# Reshaping a nanobody against a DUF4177 protein

The target was a DUF4177 domain-containing protein from Desulfobulbales. Its binding site combined strand residues, an adjoining loop and a helix face bearing aromatic, aliphatic and polar side chains. All structures here were predicted, and every verdict on binding was computed from them rather than measured.

Target sequence: MKIIIGIFQNKEEVTKFHKYRMLDISSLTEVGPFFSKNQALSWMKELHSQIDNSEVAYIPENGDSKLKWYGFTFEE

Starting nanobody: QVQLVESGGGLVQAGDSLRLSCAASGRTSSINLMAWFRQAPGKEREFVAAIMLRIGFTYYADSVRGRFTISKDNAKNTVNLRMNSLKSEDTAIYYCAADTSRSIGNFAPPEEYDYWGQGTQVTVSS

Backbone model:
């Protein structure tokens, strides 16, 4: 089992991503809120460091500093 | 529903190790997060450690990081807490907790967890 990891602000990002990667939506787990991109990135890096069979697969290029952040995982 | 039963508590001396176990029964496939909390006399229930069961991610309170290890045994639907280098301030009733939500908030607030065990006493003498 491979763990697919990402961070996001809007649920639509996860919806588009899972379809693009053909991931099973029933394996989705969300974590948060995080109050900055750096907090979400820290969670993501820690998770990736703990799980050998994992991939950091989604980090938005841009972000809105007024919105909260979240993490997600899928099981592939 | 989910039922949780803790075991492994007891009286030990400072510097000793102890292993707690939490057995889950019922609709265990719905559990996504399990945690240990503790409550010393006159204090509020305090977060100790958590594990996201599906992926194996672990998280610890600063006061126990490096001394305690949370782990899962998938074959037996159990979560363990190995406590090394015990101190008198670790004396407490230890509670197992579980959350069945796929949307996981902060690990530390007790309100994140829907199911609780009855607790097991750990006493560390000097």
């Amino acid at each position: 089992m491979k763990i697919i990891i990402g961070i996001f602000q809007n649920k639509e990002e996860v919806t588009k991503f899972h379809k693009y990667r053909m991931l099973d939506i029933s394996s989705l787990t969300e974590v948060g809120p995080f109050f900055s991109k750096n907090q979400a990135l820290s969670w993501m890096k820690e998770l990736h460091s703990q799980i050998d069979n994992s991939e950091v697969a989604y980090i938005p290029e841009n972000g809105d500093s007024k919105l909260k952040w979240y993490g997600f995982t899928f099981e592939e | 529903q989910v039922q949780l039963v803790e075991s492994g508590g007891g009286l030990v001396q400072a510097g000793d190790s102890l292993r707690l176990s939490c057995a889950a029964s019922g609709r265990t496939s719905s559990i996504n997060l399990m945690a240990w909390f503790r409550q010393a006399p006159g204090k509020e229930r305090e977060f100790v450690a958590a594990i996201m069961l599906r992926i194996g991610f672990t998280y610890y309170a600063d006061s126990v990081r490096g001394r305690f290890t949370i782990s899962k045994d998938n074959a037996k639907n159990t979560v363990n807490l190995r406590m090394n280098s015990l101190k008198s301030e670790d004396t407490a009733i230890y509670y197992c907790a579980a959350d069945t939500s796929r949307s996981i908030g902060n690990f530390a607030p007790p309100e994140e967890y829907d199911y609780w065990g009855q607790g097991t006493q750990v006493t560390v003498s000097s």

Numbering runs sequentially along each chain, without an antibody scheme. In the starting model, the nanobody's CDR2 loop laid Phe57 against the target helix spanning Trp43 to Gln50, while Ile55 reached target Ile3 and Leu47. CDR3 ran beside target Ser26 to Gly32. Each design was compared with the parent sequence, meaning the best one so far.

## Design 1: R102I

With R102I, predicted affinity fell sharply. In CDR3, Arg102 had hydrogen-bonded to the backbone of target Ser26, Ser27 and Leu28, to Thr29 and, through its own main chain, to Glu30. Isoleucine's side chain cannot donate hydrogen bonds, which may explain why the variant had no reliable placement.

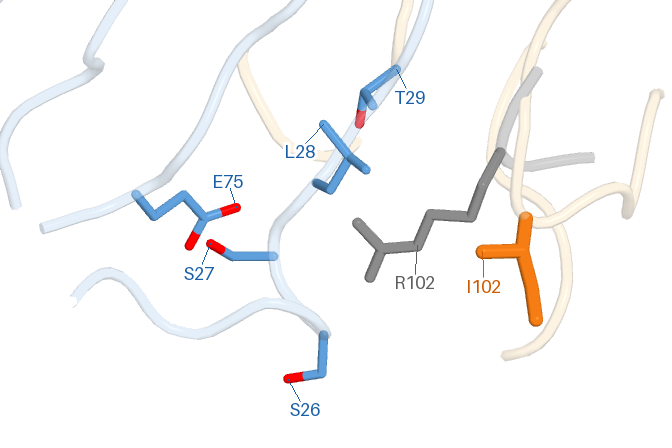
R102I near target Ser26 to Thr29 and Glu75, with the old side chain gray, the new one orange and target residues blue. Dashes in these pictures mark polar contacts in a single prediction; the text follows the consensus of the predictions, so the two can differ.

## Design 2: F107D

F107D was expected to be a much weaker binder. Phe107, in CDR3, had made no consistent target contact, so the interface did not explain why the complex became uncertain. Replacing a greasy ring with a charge might have unsettled the loop itself.

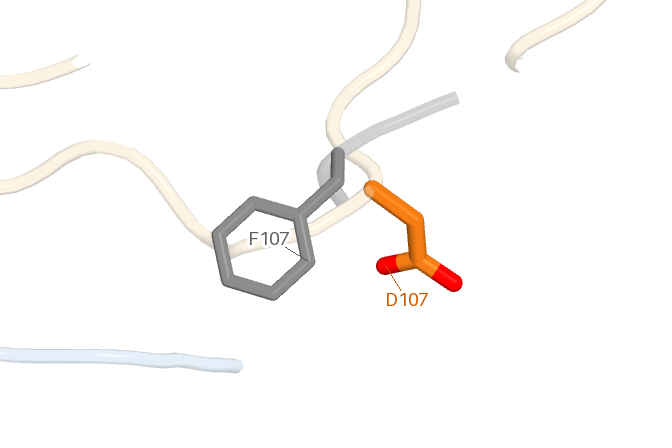
F107D, with no target residue near enough to draw.

## Design 3: R54N

R54N was expected to reduce affinity greatly. Arg54, in CDR2, had only grazed target Met1 and Glu75, and the asparagine variant could not be docked with confidence. Such light contact explained little, although a positive charge near Glu75 may have helped.

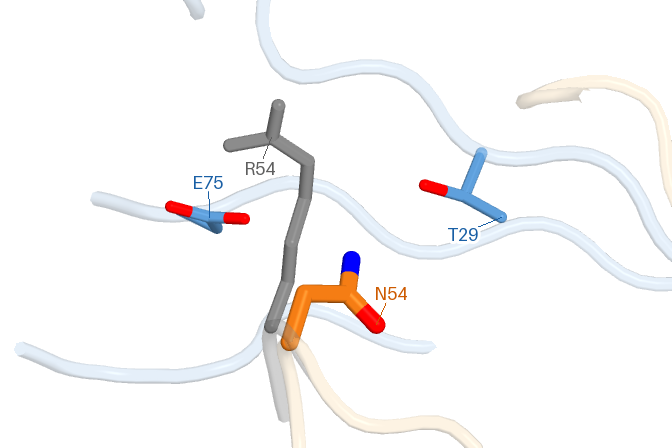
R54N beside target Thr29 and Glu75.

## Design 4: F57I+T58Y+R102H

Predicted affinity dropped steeply for F57I+T58Y+R102H. The mutations removed the Phe57 ring from target Trp43, Glu46, Leu47 and Gln50, replaced Thr58, which had hydrogen-bonded to target Gln50, and shortened Arg102. No dependable complex emerged, and the loss could not be assigned to any single change.

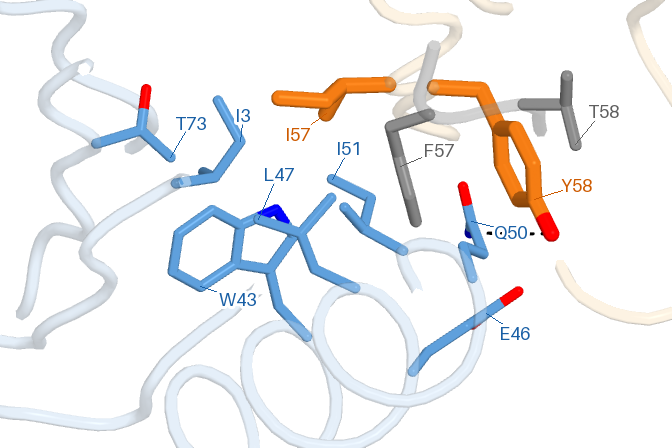
F57I+T58Y near target Trp43, Glu46, Leu47 and Gln50.

## Design 5: R54S+R102P+S103E

R54S+R102P+S103E was expected to bind far more weakly. Proline lacks both the polar tip and the backbone NH of Arg102, while Glu103 introduced an acid where serine had brushed target Glu30. Either change, or losing Arg54, could have contributed to the unresolved binding mode.

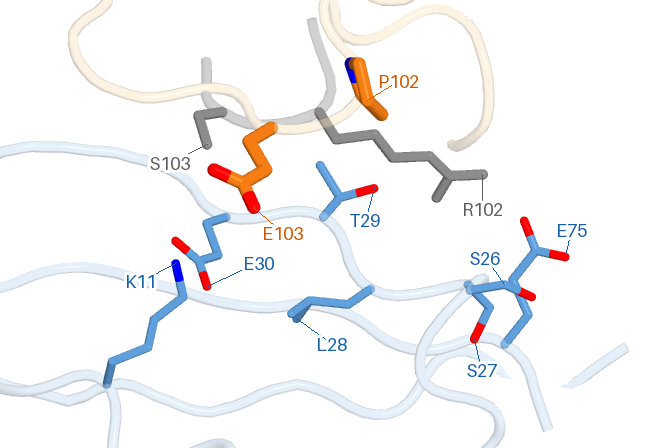
R102P+S103E near target Lys11 and Ser26 to Glu30.

## Design 6: G56R+R102T+I104Y

For G56R+R102T+I104Y, predicted affinity fell a long way. Gly56 had sat lightly against target Gln50 and Ile51, and Ile104 had rested on target Thr29 while pairing its backbone with Glu30 and Gly32. Both grew bulkier as Arg102 shrank. The resulting model was too uncertain to separate these effects.

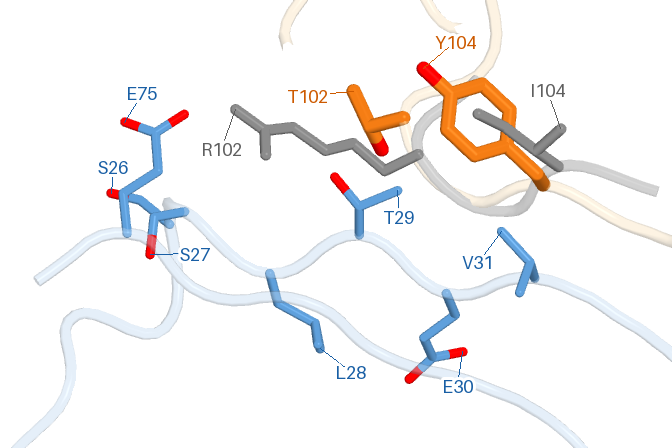
R102T+I104Y alongside target Ser26 to Val31.

## Design 7: P109A

Predicted affinity rose with P109A. Neither proline nor alanine at this CDR3 position held a steady target contact, and nanobody Met52 actually lost its contact with target Val31. The contacts therefore did not explain the gain; a more flexible loop was one possibility. This design became the parent sequence.

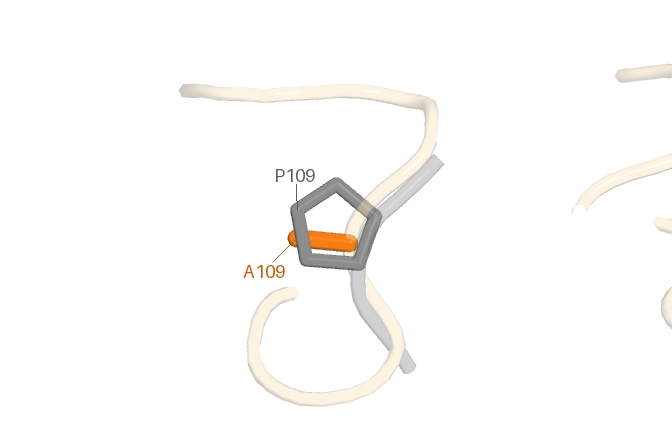
P109A, with no target residue in drawing range.

## Design 8: R102E

R102E was expected to reduce affinity severely. Glutamate merely skimmed target Thr29 and Glu30, giving up the hydrogen bonds of Arg102. Nanobody Arg54 picked up bonds to Thr29 and the Ser27 backbone, apparently without compensating. This patch seemed to suit a hydrogen-bond donor, which a carboxylate is not.

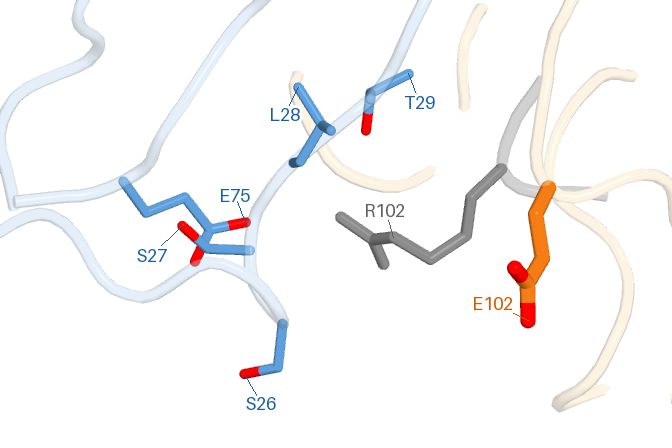
R102E facing target Ser26 to Thr29 and Glu75.

## Design 9: S103R

S103R left predicted affinity essentially unchanged. Where Ser103 had hardly met target Glu30, arginine formed a salt bridge with it, but also approached the positive target Lys11. Attraction and repulsion may have cancelled, and the parent sequence kept its serine.

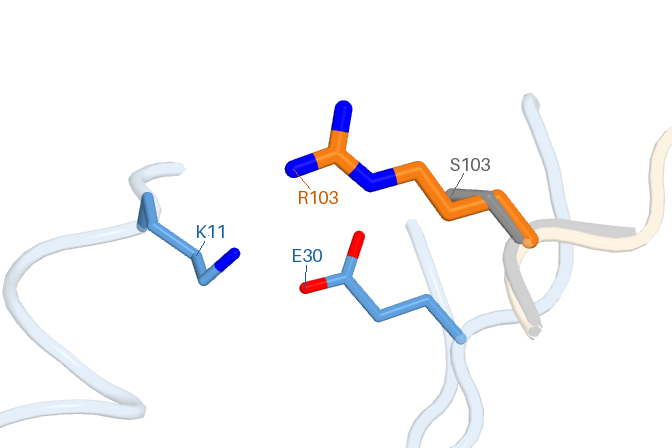
S103R with target Lys11 and Glu30.

## Design 10: I104N

I104N was expected to be a far weaker binder. In the parent sequence, Ile104 bonded backbone to backbone with target Glu30 and Gly32. Asparagine could in principle do the same, yet its complex was poorly defined. Isoleucine's branched side chain favors an extended backbone and may have supported that pairing.

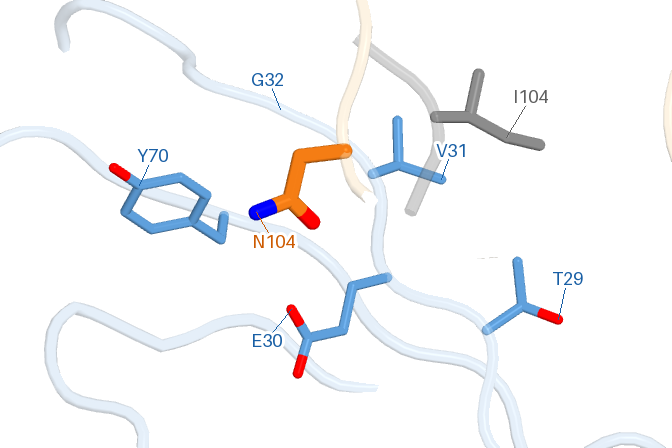
I104N laid onto the earlier design's pose, near target Thr29 to Gly32.

## Design 11: S103I

S103I lowered predicted affinity. Like serine, isoleucine made only glancing contact with target Glu30, so no lost interaction accounted for the drop. A hydrophobic side chain may simply have been unsuited to this charged neighborhood.

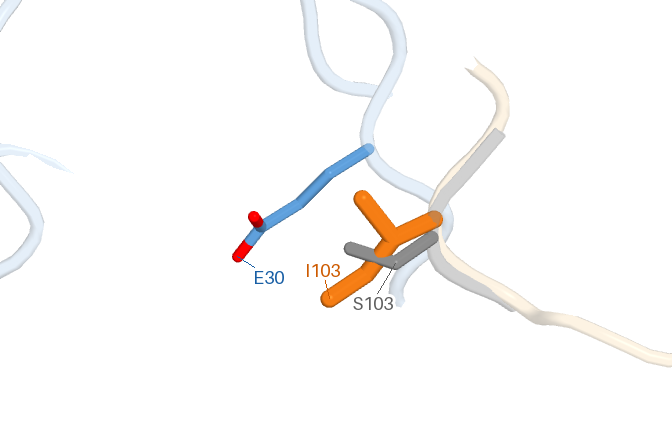
S103I next to target Glu30.

## Design 12: R54I

R54I was expected to reduce affinity. In the current parent sequence, Arg54 both leaned on target Glu75 and formed a salt bridge with it. Isoleucine preserved the touch but lost the charge pair. Together with the asparagine result, this suggested that a long, positive side chain was useful here.

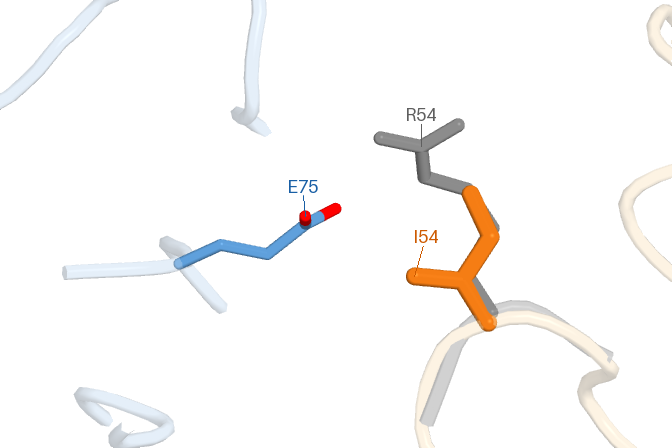
R54I against target Glu75.

## Design 13: S103G+I104F+G105S

Predicted affinity plunged with S103G+I104F+G105S. These mutations rewrote the CDR3 stretch along target Glu30 to Gly32, with Ile104 supplying the backbone bonds and its neighbors touching only lightly. The variant found no convincing position. Disturbed backbone pairing was plausible, but no one mutation could be blamed.

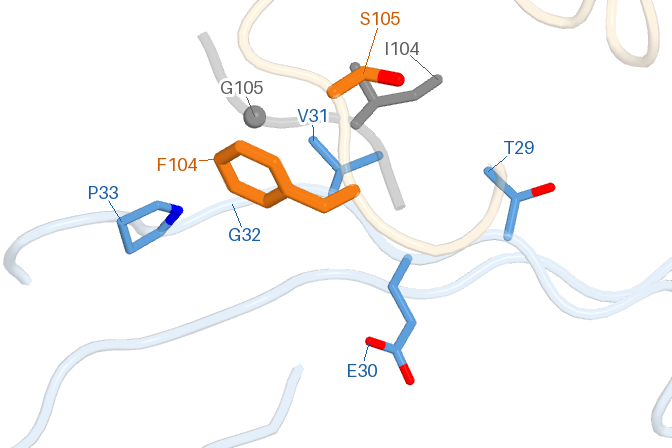
I104F+G105S laid onto the earlier design's pose, beside target Thr29 to Pro33.

## Design 14: F57Q

F57Q was expected to be a dramatically weaker binder. Phe57 had nestled among target Trp43, Glu46, Leu47 and Gln50, whereas glutamine yielded no trustworthy complex. A flexible, polar side chain probably could not replace a flat, hydrophobic ring on this helix face.

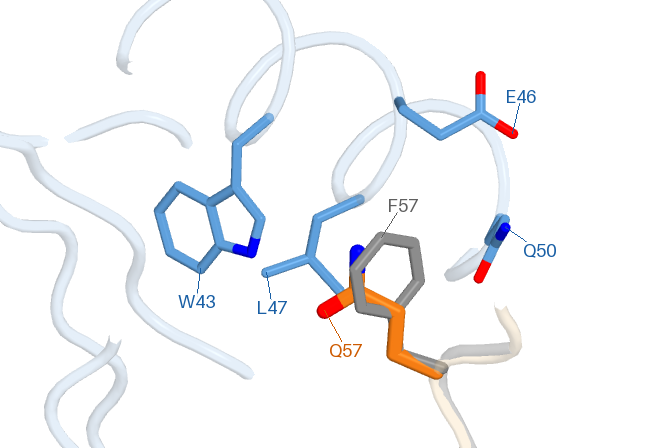
F57Q among target Trp43, Glu46, Leu47 and Gln50.

## Design 15: D99L+S103K+G105A

D99L+S103K+G105A was expected to enhance affinity. Position 99 had no lasting target contact with either residue. Lys103 lay against target Glu30, more closely than serine had, though it also neared the like-charged target Lys11. Ala105 brushed target Pro33 as well as Gly32. Their separate contributions were unclear, and all three entered the parent sequence.

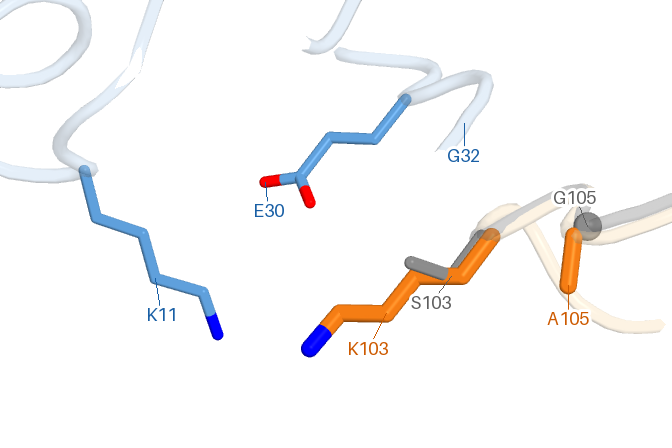
S103K+G105A near target Lys11, Glu30 and Gly32.

## Design 16: F57Y

Predicted affinity fell with F57Y. Tyrosine touched the same helix residues as phenylalanine, but nanobody Tyr59 lost its hydrogen bond to target Trp43, even as Arg102 gained a salt bridge with target Glu75. The extra hydroxyl may have nudged CDR2 out of its preferred fit.

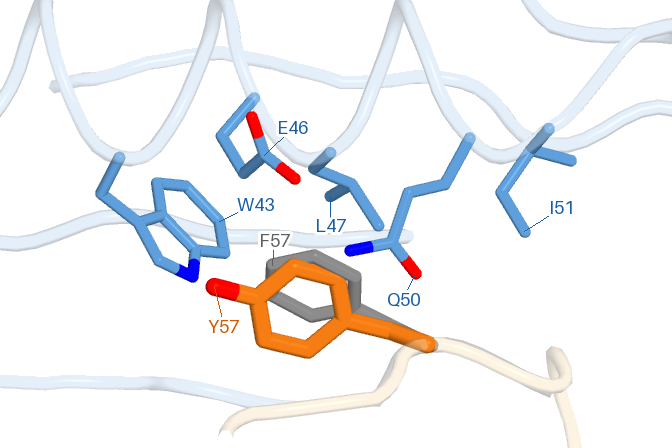
F57Y against target Trp43, Glu46, Leu47, Gln50 and Ile51.

## Design 17: R102W

R102W was expected to weaken binding substantially. Tryptophan kept the backbone bond to target Glu30 and pressed against Leu28 and Glu30, while nanobody Phe107 reached target Val31. However, arginine's contact with target Ser27 and hydrogen bond to Thr29 vanished. Added bulk seemed a poor substitute for its long, polar reach.

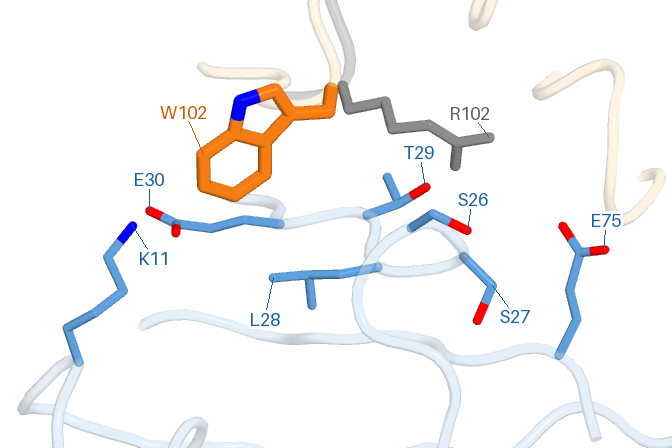
R102W near target Lys11, Ser26 to Glu30 and Glu75.

## Design 18: A105G

Predicted affinity rose with A105G, a return to the original residue. Glycine still grazed target Gly32 but no longer Pro33, a change too small to explain much; its backbone freedom may have eased the neighboring pairing. The reversion was carried forward, and it implied that the gain in Design 15 came from D99L, S103K or both.

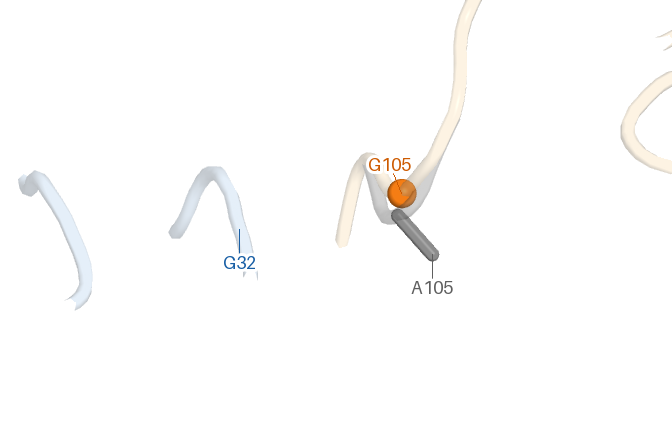
A105G beside target Gly32.

## Design 19: T58K

T58K made no appreciable difference to predicted affinity. Lysine retained the backbone hydrogen bond to target Gln50 but lost the additional one made by threonine, suggesting that this extra bond was dispensable. Thr58 stayed in the parent sequence.

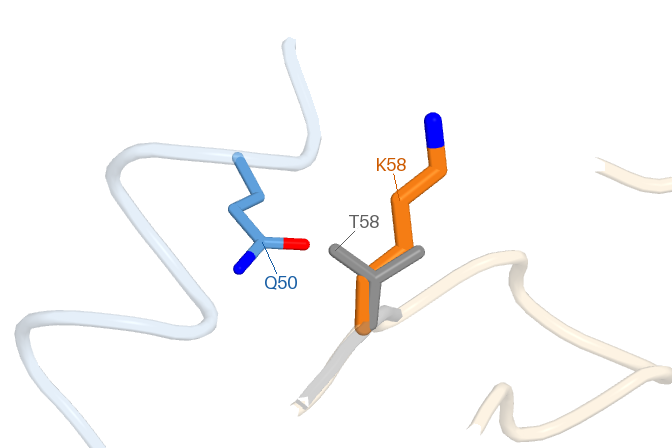
T58K next to target Gln50.

## What the predictions favored

The best design was Design 18, carrying D99L+S103K+P109A. It had a confidently modelled interface and was expected to be a much stronger binder than the starting nanobody.

Final sequence: QVQLVESGGGLVQAGDSLRLSCAASGRTSSINLMAWFRQAPGKEREFVAAIMLRIGFTYYADSVRGRFTISKDNAKNTVNLRMNSLKSEDTAIYYCAALTSRKIGNFAAPEEYDYWGQGTQVTVSS

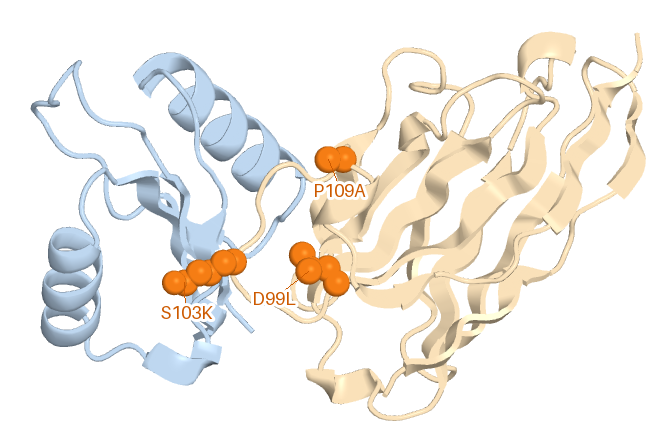
The final complex, with the target pale blue, the nanobody pale orange and side chains that differ from the start as orange spheres.

On the target's helix, the predictions favored a plain aromatic ring at nanobody position 57, where tyrosine cost affinity and glutamine cost far more. Around Phe57, Ile55 covered target Ile3 and Leu47, Tyr59 bonded to target Trp43, and the backbone at position 58 held target Gln50, with threonine or lysine alike.

Along the target's Ser27 to Gly32 stretch, they favored Arg102 as a long hydrogen-bond donor, Ile104 to support backbone pairing, and glycine over alanine at 105. Position 103 accommodated a positive side chain near target Glu30 better than isoleucine, and position 54 preferred arginine near target Glu75. Away from direct contact, Ala109 helped, and Leu99 may have.

The changes to avoid were replacing Arg102, whether with a hydrophobic, aromatic or acidic residue, removing the charge at 54, and making Phe57, Ile104 or even the outlying Phe107 polar.